# Fitting a minibinder to a DUF11 protein

How does a small protein grip a surface where greasy side chains lie among arginines? It has to cover the nonpolar patches without stranding a charge away from water, and any backbone it buries needs a hydrogen-bonding partner. That is the problem posed by our target, a DUF11 domain-containing protein from Streptomycetaceae.

Here is the target: MSIGRRGWWRIGIAAALCVAGTGTAAVASGEAPAGVRPAVSADEQRAPNSEDGLQVVSVSVDRTKVRGLTVVRALLANLGPNPVTDRFTATVRLPKGVTVEGRIFPDDCRLDDRGRELTCRFRKGLGLRRTATVLVPLRVADDVRPGQRLAGTVSLQDPDHPTRSAPTRAYTIDVQ

And here is the starting binder, 69 residues long: MLYRITIYVEINGKIHTFTKFVYVEDDDSSSLESFLEKIAGYKVWKILEEFLKENPGVESFDLEFKKLD

The structures and the effect of every swap are computed, not measured. Each variant is built on the running best, and its swaps carry forward only if it beats that design.

## The binder's strands

We begin with Tyr8→Glu + Ile15→Tyr + Val24→Phe. Tyr8, in the first strand, rests against the target's Arg130, while the other two, in the second strand, have no steady partner. Placed in the starting design, these swaps shift predicted binding unfavorably. No reliable bound arrangement emerges. Losing the ring beside the arginine may matter, but we cannot separate the three changes.

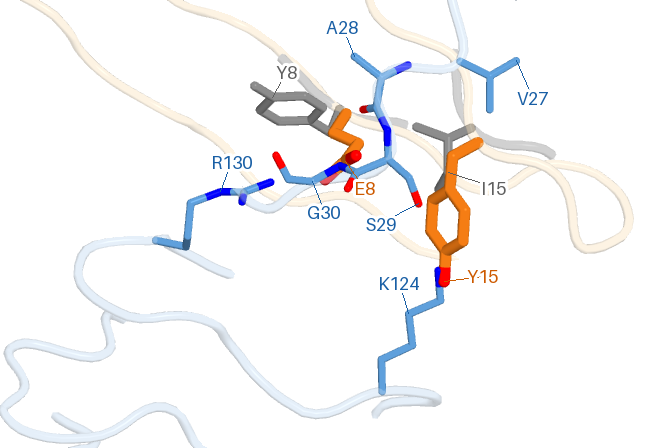
Tyr8→Glu and Ile15→Tyr near target residues including Lys124 and Arg130, with old side chains gray, new ones orange and the target blue. The close-ups each come from a single predicted structure, whose polar contacts are dashed; the discussion ignores those that don't recur across predictions.

Next comes Phe65→Pro, at a third-strand position with no consistent hold on the target. The predicted consequence is strengthened binding, so the proline stays. It only grazes the target's Arg129, but the binder resettles, and its Glu33 now meets the target's Val57. The benefit may therefore be indirect.

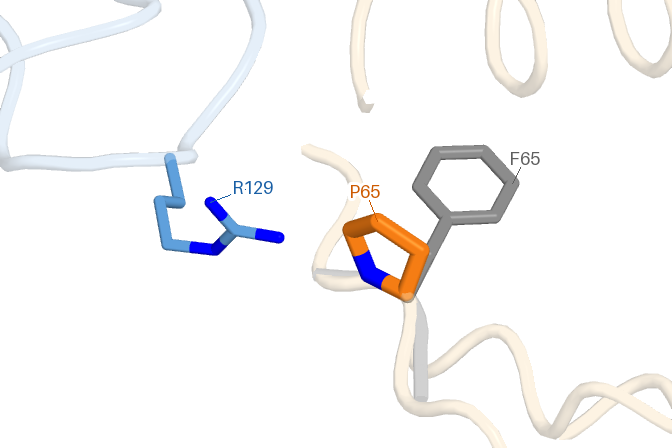
Phe65→Pro beside the target's Arg129.

## Along the helix

Tyr42→Glu changes a helix residue that makes no steady contact. The computed verdict is a probable impairment. Glutamate finds no partner either, and as the binder moves, its Val58 loses a backbone hydrogen bond to the target's Arg103. Nothing at position 42 itself explains the result.

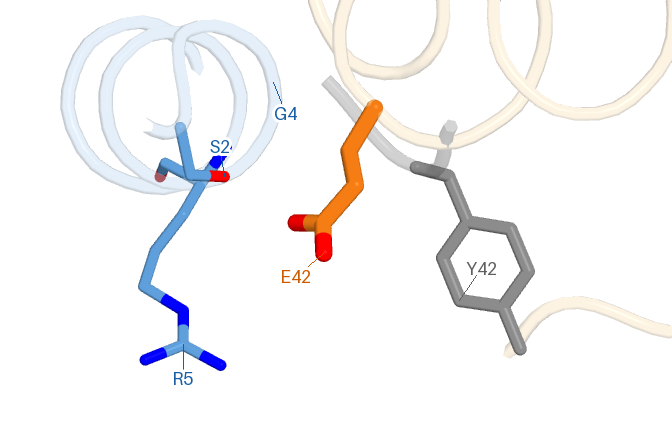
Tyr42→Glu with the target's Ser2, Gly4 and Arg5.

Now take Glu37→Arg, where the glutamate forms a salt bridge with the target's Arg169. Put into the running best, it moves modelled binding in an unfavorable direction. The arginine hydrogen-bonds to the backbone of the target's Val57, but also sits close to Arg169. We have probably traded attraction for repulsion.

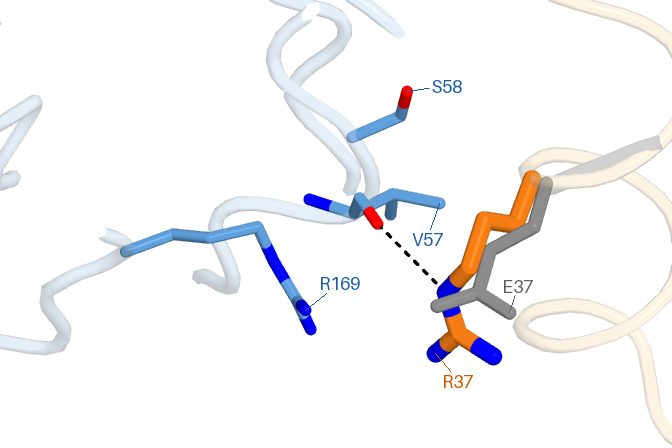
Glu37→Arg among the target's Val57, Ser58 and Arg169.

Asp26→Glu + Leu36→Ile + Leu63→Phe spans a loop, the helix and the third strand. Asp26 has no regular partner, Leu36 lies on the target's Val57 and Thr131, and Leu63 both touches Thr131 and pairs with its backbone. The expected consequence is weakened binding.

Phe63 keeps the pairing and reaches the target's Leu75, but Ile36 lets go of Thr131, and the binder's Glu37 loses its salt bridge. Isoleucine branches closer to the backbone and may fit less well, though this variant does not isolate it.

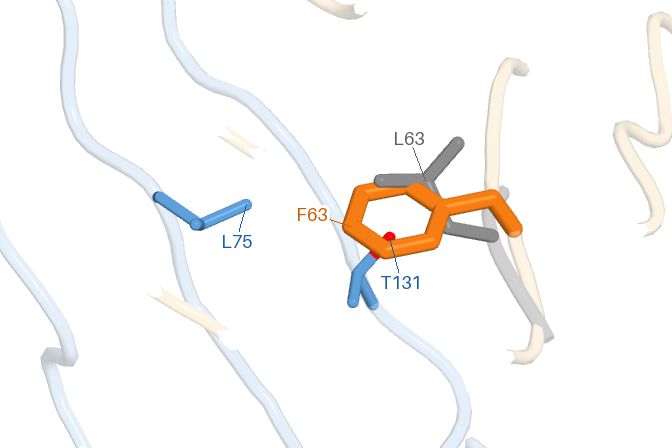
Leu63→Phe against the target's Leu75 and Thr131.

What about Leu36→Pro, at that same leucine over the target's Val57 and Thr131? The prediction is a severe impairment, with no dependable placement of the binder. Proline lacks the backbone NH that a helix uses for hydrogen bonding, so it likely distorts the helix while removing a nonpolar contact.

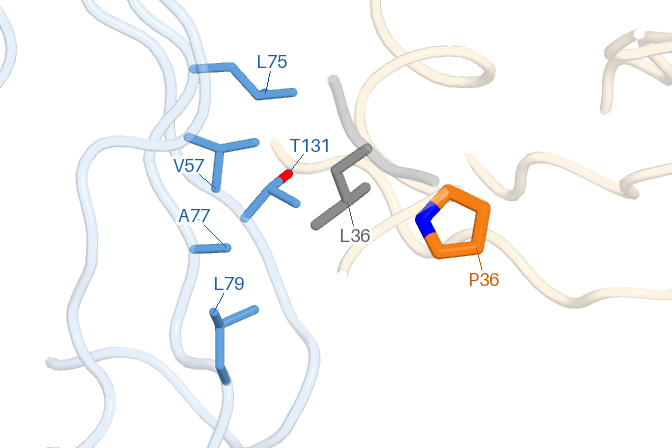
Leu36→Pro with nearby target residues, including Val57, Leu75 and Thr131.

## The helix end and its loop

In Glu49→Trp + Pro56→Glu, we replace a helix glutamate bridged to the target's Arg73 and a loop proline whose backbone bonds to the target's Arg103. In the running best, the pair shifts computed binding unfavorably. Glu56 keeps the backbone bond, while Trp49 settles on the target's Val71 and Leu135. That new packing may not repay the lost salt bridge, although either swap could be responsible.

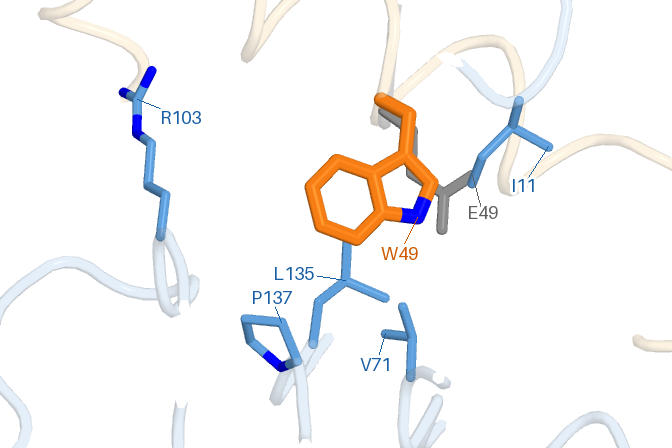
Glu49→Trp near target residues including Val71 and Leu135.

Leu52→Phe alters a helix residue that nestles against the target's Arg103 and Phe105 and offers that arginine a backbone hydrogen bond. The predicted consequence is greatly weakened binding. There is no trustworthy complex to inspect, but a rigid ring plausibly cannot fit where the leucine does.

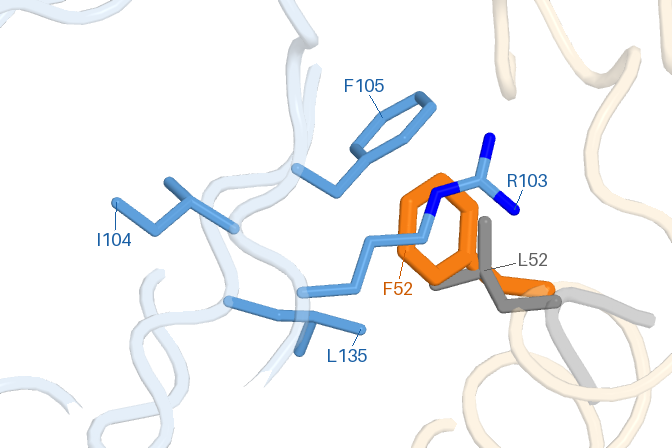
Leu52→Phe beside the target's Arg103, Ile104, Phe105 and Leu135.

## The third strand and the neighboring helix

With Leu63→Pro we return to the residue that pairs, backbone to backbone, with the target's Thr131. The modelled verdict is a large impairment, and the binder finds no convincing seat. Proline cannot donate a backbone hydrogen bond and suits a paired strand poorly, which may be why it fares so differently here than at position 65.

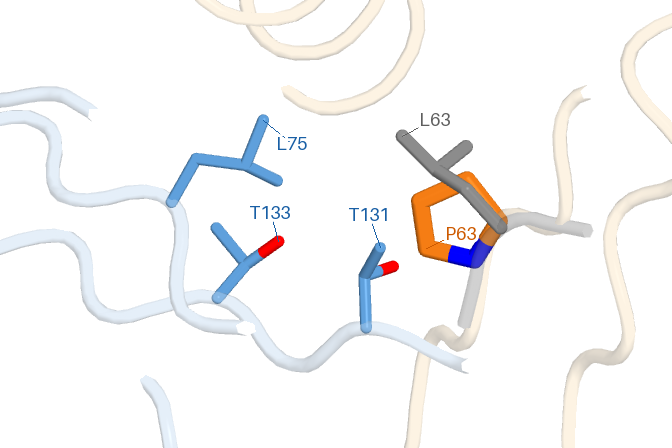
Leu63→Pro with the target's Leu75, Thr131 and Thr133.

Glu49→Ala + Leu52→Tyr revisits the salt bridge to the target's Arg73 and the leucine on its Arg103 and Phe105. Introduced into the running best, these swaps shift predicted binding sharply for the worse. The bound geometry is uncertain. Alanine cannot make the bridge, and tyrosine may crowd the site as we suspect phenylalanine does.

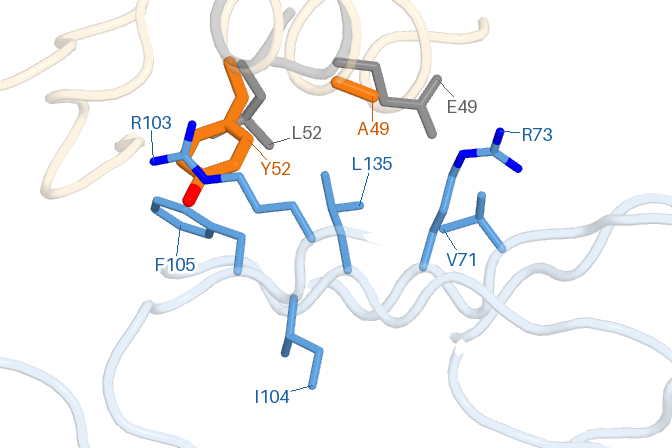
Leu52→Tyr and Glu49→Ala with target residues including Arg73, Arg103 and Phe105.

Consider Met1→Glu + Asp62→Trp. Met1 has no steady contact, whereas Asp62, in the third strand, forms a salt bridge with the target's Arg130 and bonds to the backbone of its Thr131. The computed consequence is weaker binding.

Trp62 lies against both residues but makes neither polar interaction. The binder's Tyr8 also leaves Arg130, and its Leu36 leaves Thr131. Bulk at position 62 is a plausible, unproven cause.

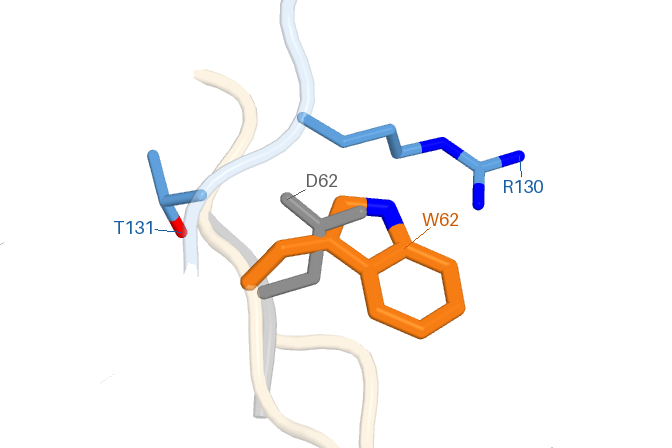
Asp62→Trp against the target's Arg130 and Thr131.

Ile39→Leu + Tyr42→Glu + Asp62→Ser changes that same aspartate, along with two helix residues lacking steady partners. The prediction is a probable improvement, and all three swaps carry forward.

Ser62 hydrogen-bonds to the target's Arg130 and Thr131 backbone, so the salt bridge seems dispensable here. Leu39 reaches the target's Trp9, and Glu42 still has no partner. Since Tyr42→Glu alone is unfavorable, its companions probably supply the gain, but we cannot divide the credit.

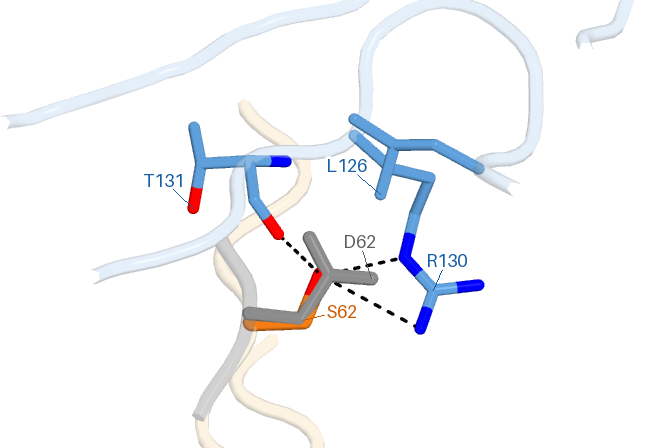
Asp62→Ser with the target's Leu126, Arg130 and Thr131.

## The mid-helix and the target's N-terminal stretch

Now we try Met1→Ile + Trp45→Glu + Leu63→Trp. Met1 remains unengaged, and Leu63 pairs with the target's Thr131. Trp45 spreads from the helix across the target's Arg73, Ala74, Leu75, Thr133 and Leu135. Added to the running best, this set shifts expected binding unfavorably.

Of that patch, Glu45 holds only Thr133. Trp63 preserves the pairing and reaches Leu75, while the binder's Glu37 loses its salt bridge. Replacing a broad ring with a charge over largely nonpolar surface is a likely cost, though not an isolated one.

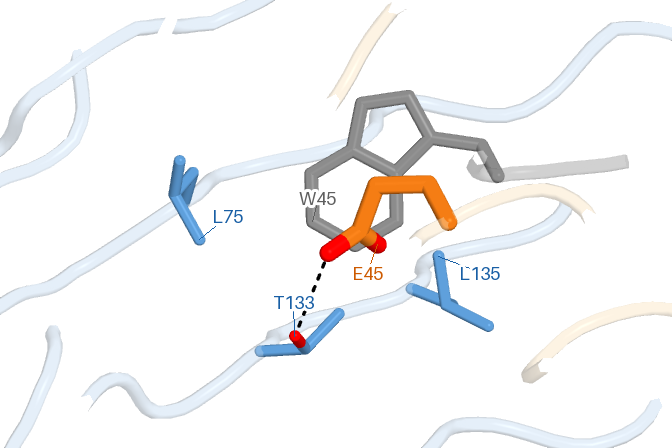
Trp45→Glu over the target's Leu75, Thr133 and Leu135.

Ser29→Val + Lys43→Ile changes a loop residue and a helix residue, neither in steady touch with the target. The modelled consequence is stronger binding, and both are kept.

Val29 remains without a partner, but Ile43 meets the target's Ile11. As the binder shifts, its Ala40 and Leu48 pick up the target's Leu75 and Phe105, respectively, while its Leu36 releases the target's Val57 and Leu75. The new nonpolar contacts may explain the gain, which belongs to the pair.

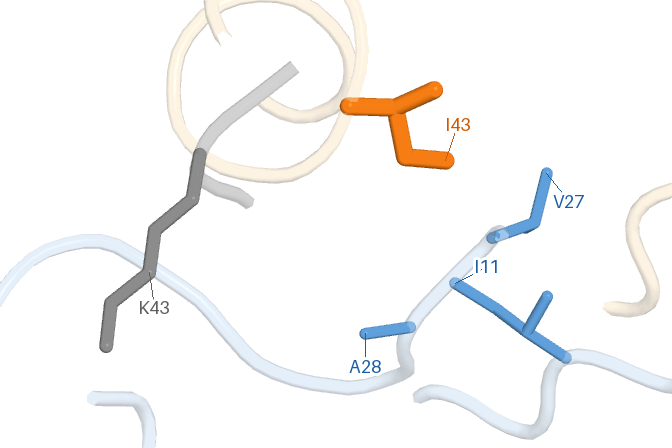
Lys43→Ile with the target's Ile11, Val27 and Ala28.

In Phe21→Tyr + Lys46→Pro + Glu59→Ile, the old residues are only lightly involved. Second-strand Phe21 brushes the target's Ile11 and Gly12, third-strand Glu59 skims its Phe105 and Pro106, and Lys46, in the helix, has no lasting contact. The prediction is a probable wash, so the running best stands.

Tyr21 has no steady partner, Ile59 meets the target's Arg123, and the binder's Glu10 loses a salt bridge to the target's Lys124. These contacts do not explain why a helix proline is tolerated here.

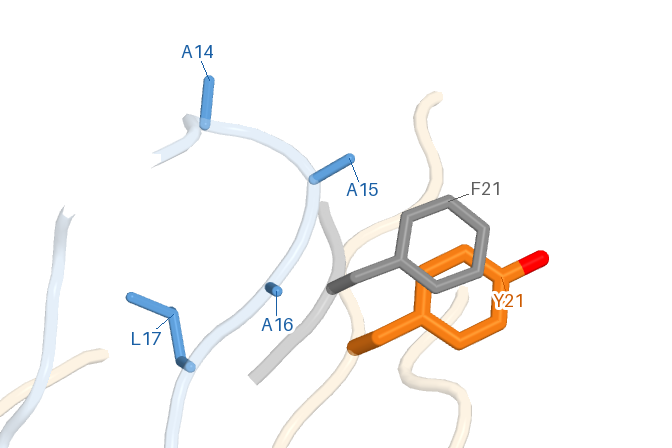
Phe21→Tyr near the target's Ala14, Ala15, Ala16 and Leu17.

## The whole interface

The best design carries Ser29→Val + Ile39→Leu + Tyr42→Glu + Lys43→Ile + Asp62→Ser + Phe65→Pro. Its predicted binding is far better than that of the starting design, and its interface is modelled with confidence.

Here is its sequence: MLYRITIYVEINGKIHTFTKFVYVEDDDVSSLESFLEKLAGEIVWKILEEFLKENPGVESFSLEPKKLD

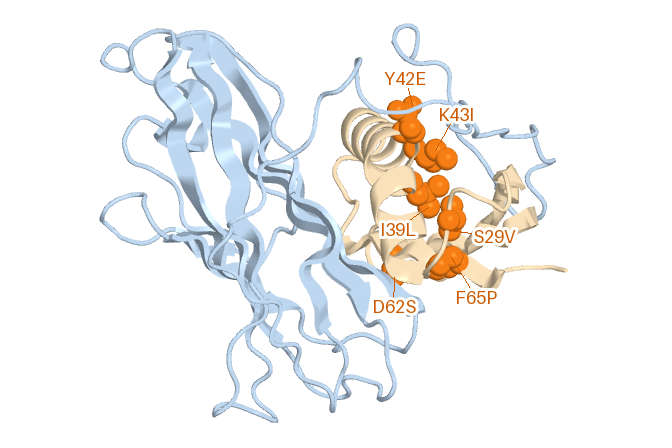
The final complex, with the target pale blue, the binder pale orange and side chains that differ from the start as orange spheres.

So what does this target want? The predictions favor a nonpolar helix face, with Leu36 on the target's Thr131, a broad Trp45 over its Leu75 and Leu135, and Leu48 and Leu52 at its Phe105. Ile43, introduced alongside Val29, extends that face to the target's Ile11.

Around this core, they favor acidic side chains at binder positions 33 and 37, facing the target's Arg169, and at 49, facing its Arg73. In the third strand, they favor a leucine at 63 whose backbone pairs with the target's Thr131, and a small hydrogen-bonding residue at 62.

They argue most strongly against proline at binder positions 36 and 63 and aromatic rings at 52. A positive charge at 37 is also disfavored, as are, on the less certain evidence of combined swaps, glutamate at 45 and tryptophan at 49 or 62.